The surface that the binder covers on the CS domain of bovine cysteine and histidine-rich domain-containing protein 1 is built mostly from beta strands, with a short helical stretch and some loop residues. It mixes valines and leucines with polar and charged side chains.

Target sequence: VVPCRHDWHQTGGEVTISVYAKNSLPELSQVVANSTLLNVHIVFEGEKEFHQNVKLWGVIDVKRSYVTMTATKIEITMRKAEPMQWASLE

The binder is a nanobody with this starting sequence: EVQLVESGGGVVQPGRSLRLSCAASGFLIKDRAMHWVRQAPGKGLEWIGNILYRGRTFYNPSLKSLVTISRDDSTNTLYLQMNSLRAEDTAIYYCARGGGGIIILDYWGKGTLVTVSS

A model of the two together, with the target as the first chain:
């Protein structure tokens, strides 16, 4: 398990986490969530892994949330169940 | 309506094996990635592994030697085989359906409790 740069930001209705990683392996990587918990597991070439559990500050609508992967990052976009400012990610 | 119902949990002694089942309705498990996830008391979610729509499986590397995921398309049932159980395997075990696209799980079962206790 290795550290990756990551950050997060929010709007009124969404929270986005960006994990900055090249050469991730989508078939071996997972983002698992329920309405209050997020588990991020990203596997890279060379058997490297990034893993983080997050107990979310607020509640998300998992069905409207999604993950996108590009060549250089993984973005986790979570739709807030209540459109309010979160004081922190966790 | 999509439903996932886990069964097969209970109290088992350390070192034993246990097979969990997840009965699915409202969709065909062969058409989706299916996952097992667990949550130990006071801990976060831990992904165990999956089986993809074409049948290929992937596992959490820390659990890979202890677990096997399979499915039976004719009964629409997902399975988790766990071997050499330890006290730290005590958890609620959930099956979950992968969402469309990349990875977020959109339906979860109620969970089945496995307690590993001597």
């Amino acid at each position: 398990v290795v550290p990756c740069r990551h950050d997060w930001h929010q709007t009124g209705g969404e929270v986005t986490i960006s994990v900055y990683a090249k050469n991730s392996l989508p078939e071996l990587s997972q983002v698992v969530a329920n309405s209050t918990l997020l588990n991020v597991h990203i596997v890279f070439e060379g058997e490297k892994e990034f893993h983080q559990n997050v107990k979310l500050w607020g509640v998300i609508d998992v069905k409207r949330s999604y993950v996108t992967m590009t060549a250089t990052k993984i973005e986790i976009t979570m739709r807030k169940a209540e459109p309010m400012q979160w004081a922190s990610l966790e | 309506e999509v439903q996932l119902v886990e069964s097969g949990g209970g109290v088992v002694q350390p070192g034993r094996s246990l097979r969990l089942s997840c009965a699915a309705s409202g969709f065909l498990i062969k058409d989706r990635a299916m996952h097992w996830v667990r949550q130990a008391p006071g801990k976060g979610l831990e992904w165990i592994g999956n089986i993809l729509y074409r049948g290929r499986t992937f596992y959490n590397p820390s659990l890979k030697s202890l677990v096997t995921i399979s499915r039976d398309d004719s009964t629409n049932t997902l399975y988790l085989q766990m071997n050499s159980l330890r006290a730290e395997d005590t958890a609620i075990y959930y099956c979950a359906r992968g969402g469309g696209g990349i990875i977020i799980l959109d339906y979860w079962g109620k969970g089945t409790l496995v307690t590993v206790s001597s």

Numbering runs sequentially along each chain, not by an antibody scheme. Every structure is predicted, and every effect is a computed judgment of the interface, not a measurement. Each candidate is made from, and compared with, the best design so far, called the template.

The first candidate has isoleucine in place of His35, glutamate in place of Ile102 and Asp106, and leucine in place of Ile104. When these substitutions are modeled, the complex is essentially unaffected. Neither design can be placed reliably on the target, so there are no contacts to interpret. The starting design remains the template.

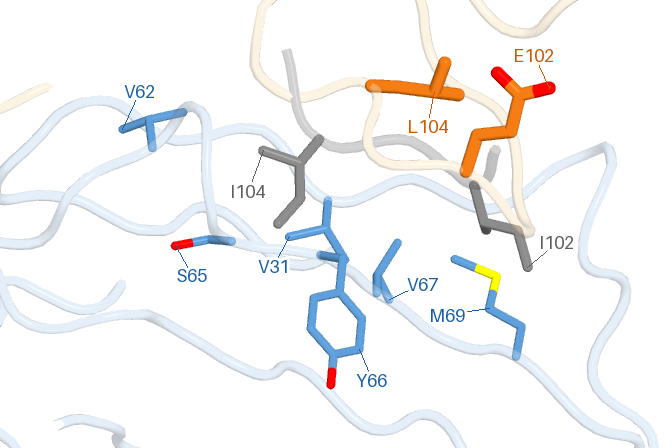
Leucine in place of Ile104 and glutamate in place of Ile102 appear with target Val31, Tyr66 and Val67, with old side chains gray, new ones orange and target residues blue. Only one of the repeated predictions is pictured each time, with dashes for its possible hydrogen bonds; only those that persist from model to model count as bonds in the text.

Valine in place of Phe58, leucine in place of Ile103 and histidine in place of Ile104 are predicted to disfavor binding. The binder's position is still uncertain, so contacts cannot say why.

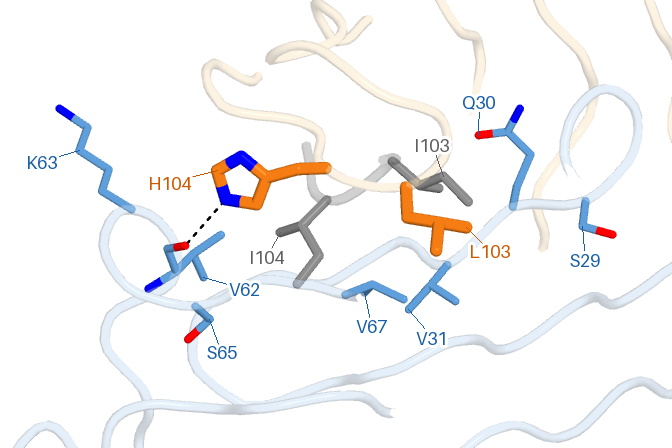
Histidine in place of Ile104 and leucine in place of Ile103 appear with target Val31, Val62 and Ser65.

With proline in place of Tyr53, lysine in place of Phe58, asparagine in place of Ile102 and leucine in place of Ile104, the predicted grip is tighter. A defined interface now emerges. In the binder's CDR2 loop, Lys58 lies against target Glu27 and hydrogen-bonds to its backbone, while Pro53 makes no lasting contact. In CDR3, Asn102 and Leu104 form backbone-to-backbone hydrogen bonds with target Val67 and Ser65 respectively, much as neighboring strands do. Leu104 also nestles against target Val31, Tyr66 and Val67, good company for a hydrophobic side chain. Yet the first candidate had that leucine too, so the credit goes to the combination, which becomes the template.

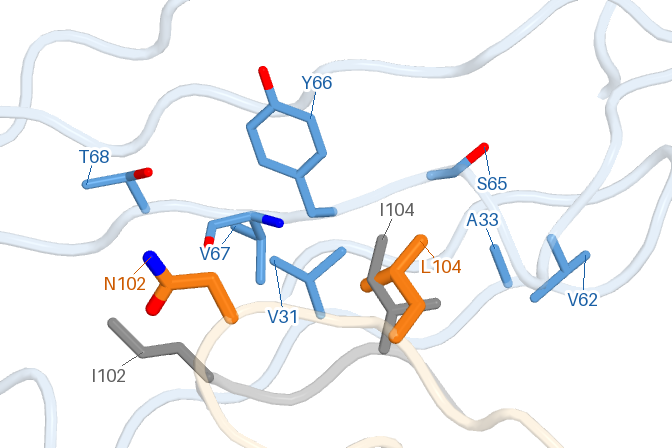
Leucine in place of Ile104 and asparagine in place of Ile102 appear with target Val31, Ser65, Tyr66 and Val67.

When leucine in place of Asn102 and threonine in place of Leu104 are modeled, the complex is destabilized. The binder no longer has a dependable position. Smaller, polar threonine may suit the target's valines poorly, although either substitution could be responsible.

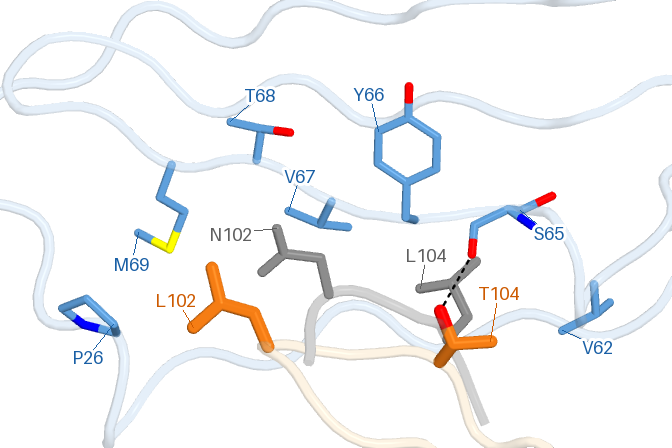
Threonine in place of Leu104 and leucine in place of Asn102 appear with target Ser65, Tyr66 and Val67.

Leucine in place of Asn102, glutamine in place of Leu104, tyrosine in place of Leu105 and glutamate in place of Tyr107 strongly disfavor predicted binding. Placement again becomes uncertain. In the template, Leu105 rests on target Val32 and Tyr107 on target Lys63, so disturbing these contacts along with those of Leu104 plausibly unseats CDR3.

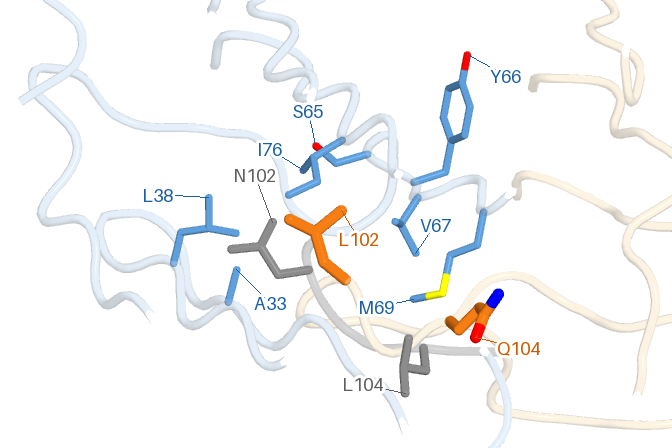
Leucine in place of Asn102 and glutamine in place of Leu104 appear with target Ser65, Tyr66 and Val67, the old binder overlaid on the new pose.

With threonine in place of Ile103 and proline in place of Leu105, the binder is expected to hold on more tightly. Contacts hardly explain this: Pro105 meets target Val32 as leucine did, and Thr103 still grazes target Ser65 and Tyr66, though no longer Lys63. Proline may steady the loop, or threonine may better suit a lightly engaged position. Both enter the template.

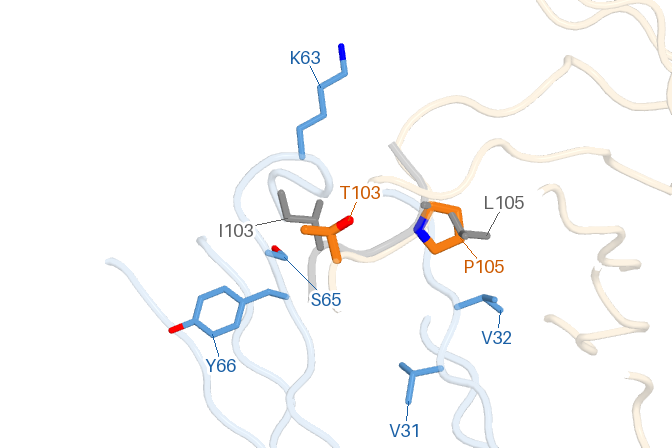
Threonine in place of Ile103 and proline in place of Leu105 appear with target Val32, Ser65 and Tyr66.

Modeling tyrosine in place of both Arg32 and Leu52, with glutamine in place of Gly98, gives a more stable complex. None of the old residues touched the target consistently. Binder Tyr32 still does not, while Tyr52 only brushes target Glu27 and Gln98 brushes target Gln30. The gain may be indirect: binder Lys58 leaves target Glu27 and hydrogen-bonds to target Gln30 and the Ser29 backbone, whose oxygens suit its amino group. Binder Asn60 meanwhile parts from target His41. This candidate becomes the template.

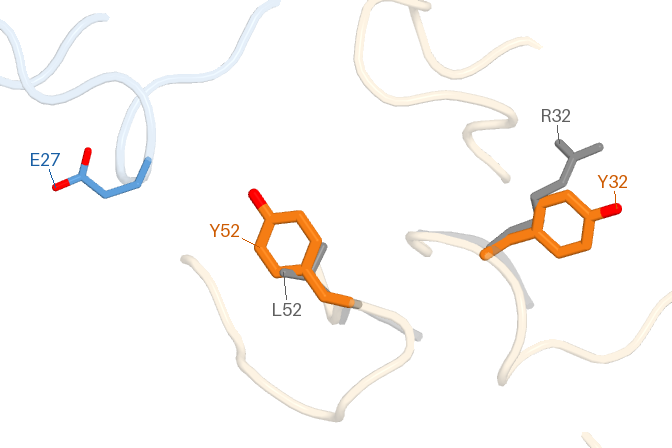
Tyrosines in place of Leu52 and Arg32 appear with target Glu27.

Isoleucine in place of Lys58 and valine in place of Pro105 weigh heavily against predicted binding. Ile58 still reaches target Leu28, but its hydrocarbon side chain cannot make lysine's hydrogen bonds to Ser29 and Gln30. Val105 only skims target Val32, Ala33 and Val62, whereas proline sat firmly on Val32. Both losses probably matter, and a regained backbone bond from binder Leu104 to target Ser65 does not rescue the candidate.

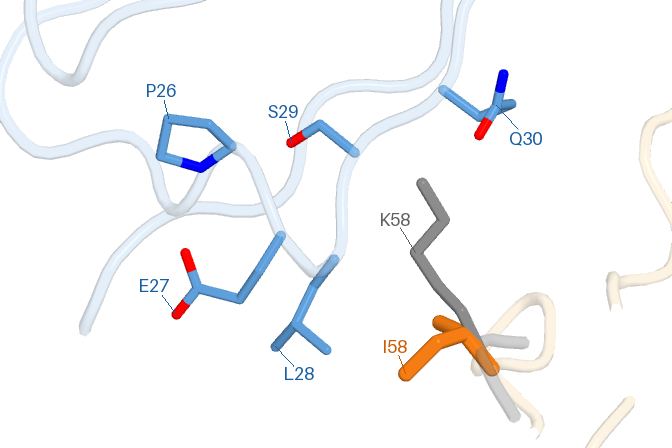
Isoleucine in place of Lys58 appears with target Leu28, Ser29 and Gln30.

With serine in place of Ala33 and leucine in place of Lys58, the computed grip is looser. Binder position 33 has no regular partner before or after. Leu58 keeps the contact with target Leu28 but gives up the hydrogen bonds, the likelier cause. Binder His35 also slips off target Gln30.

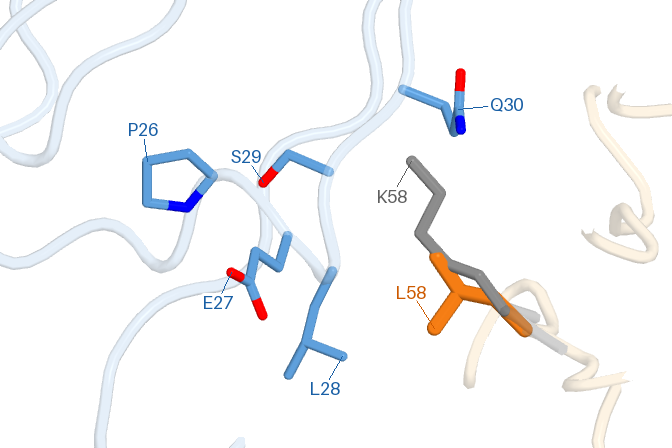
Leucine in place of Lys58 appears with target Leu28, Ser29 and Gln30.

When leucine in place of His35 and glutamine in place of Asp106 are modeled, the complex loses stability. Leu35 lies against target Gln30 as histidine did. Gln106 stays against target Lys63, but trades aspartate's salt bridge for a hydrogen bond to the backbone. Since new bonds from binder Asn50 and Gln98 to target Gln30 do not compensate, the charge pair appears valuable.

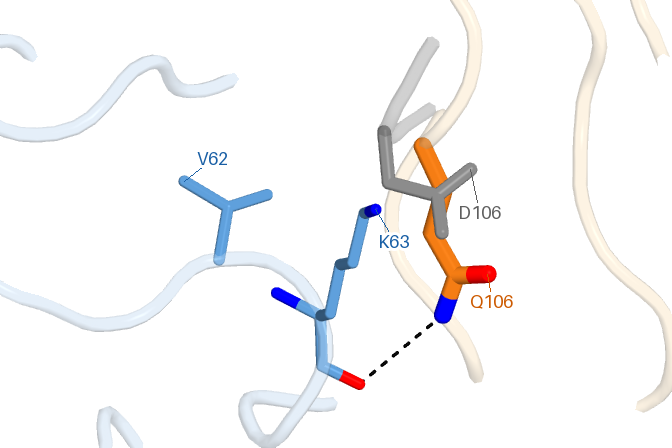
Glutamine in place of Asp106 appears with target Val62 and Lys63.

Leucine in place of Lys58, arginine in place of Gln98 and glycine in place of Asn102 are expected to disfavor binding. Leu58 again lacks the bonds to target Ser29 and Gln30, and Arg98 loses glutamine's light touch on Gln30. Gly102 keeps the backbone bond to target Val67, which needs no side chain, so suspicion falls mainly on the losses around Gln30.

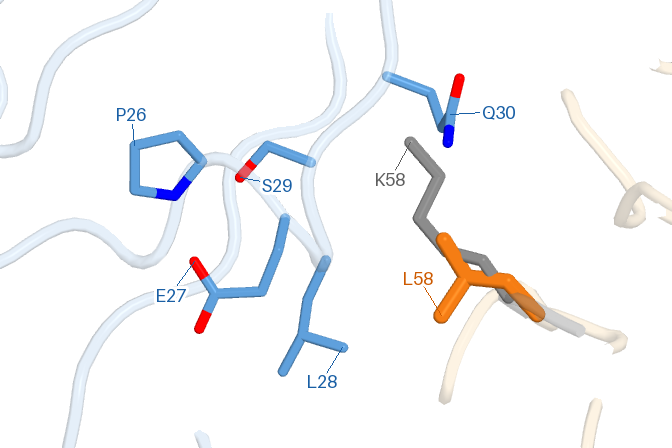
Leucine in place of Lys58 is drawn with target Pro26 through Gln30.

With aspartate in place of Ala33, leucine in place of Lys58, arginine in place of Gln98 and tyrosine in place of Asn102, the predicted hold is much looser. The same losses around target Gln30 recur, although Tyr102 keeps its backbone bond and adds contact with target Val67 and Thr68. Binder Asp33 finds no stable partner, and Leu104 separates from target Val62. These contacts do not clearly explain the steeper decline.

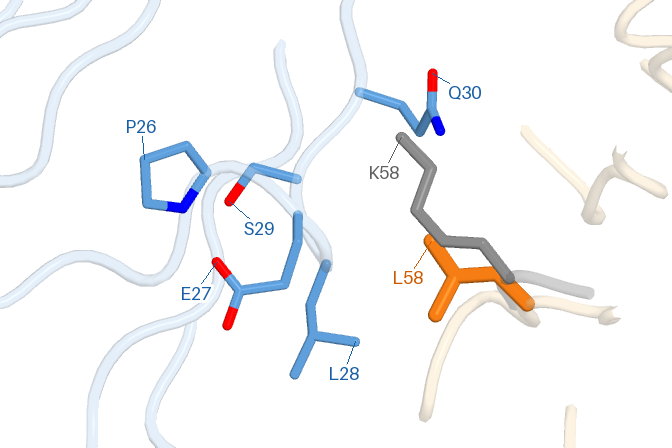
Leucine in place of Lys58 is shown with target Glu27, Leu28, Ser29 and Gln30.

Modeling glycine in place of Asn102 and leucine in place of Pro105 gives a less stable complex. Both positions keep their contacts, with target Val67 and Val32 respectively. Elsewhere some contacts form, but binder His35, Trp47 and Lys58 lose those with target Gln30, Asn39 and Leu28 respectively. Adding glycine and removing proline both free the backbone, so a floppier CDR3 is a reasonable inference.

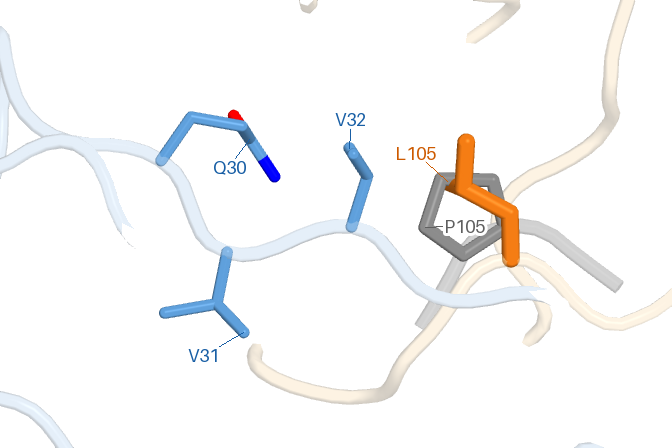
Leucine in place of Pro105 appears with target Gln30, Val31 and Val32.

Threonine in place of the binder's Leu28, phenylalanine in place of Ile29, and leucine in place of both Lys58 and Pro105 are computed to disfavor binding greatly. The first two positions make no sustained contact in either form, and Leu105 still meets target Val32. Leu58, however, merely grazes target Glu27 and Leu28, and binder Asn102 loses its backbone bond to target Val67. Weakening CDR2 and CDR3 together may explain the size of the drop.

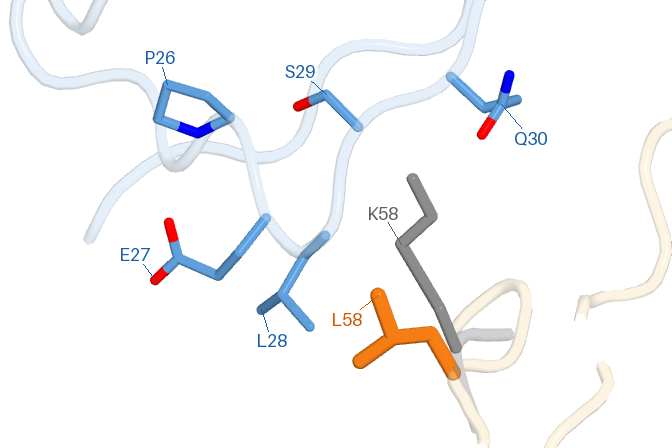
Leucine in place of Lys58 appears with target Pro26 through Gln30.

The best design overall is the seventh candidate, which carries Tyr32, Tyr52, Pro53, Lys58, Gln98, Asn102, Thr103, Leu104 and Pro105. It is predicted to bind far better than the starting design, with moderate confidence in the modeled interface.

Final sequence: EVQLVESGGGVVQPGRSLRLSCAASGFLIKDYAMHWVRQAPGKGLEWIGNIYPRGRTKYNPSLKSLVTISRDDSTNTLYLQMNSLRAEDTAIYYCARQGGGNTLPDYWGKGTLVTVSS

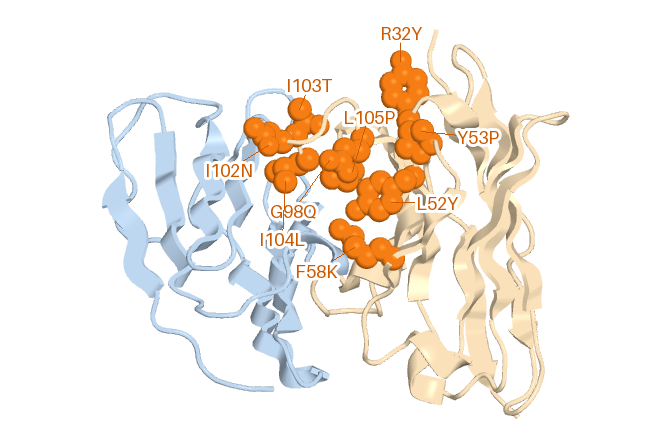
The whole final complex shows the target in pale blue and the binder in pale orange, with side chains that differ from the start as orange spheres.

Because substitutions always came in groups, the preferences of single positions remain inferences. The predictions favor a binder that covers the target's valines and satisfies the polar groups beside them. In CDR3, that means hydrophobic Leu104 against target Val31, Val62 and Val67, rigid Pro105 on target Val32, and acidic Asp106 paired with target Lys63, to which binder Tyr107 also hydrogen-bonds. Binder position 102 bonds to target Val67 through its backbone, with asparagine in the best design. At binder position 58, they favor lysine, a long hydrogen-bond donor that reaches target Ser29 and Gln30. The binder's unchanged His35, Val37, Leu45, Trp47 and Pro61 complete the interface along the target's strands. The predictions argue against purely hydrophobic side chains at 58, polar ones at 104, losing the negative charge at 106, and giving up the proline at 105.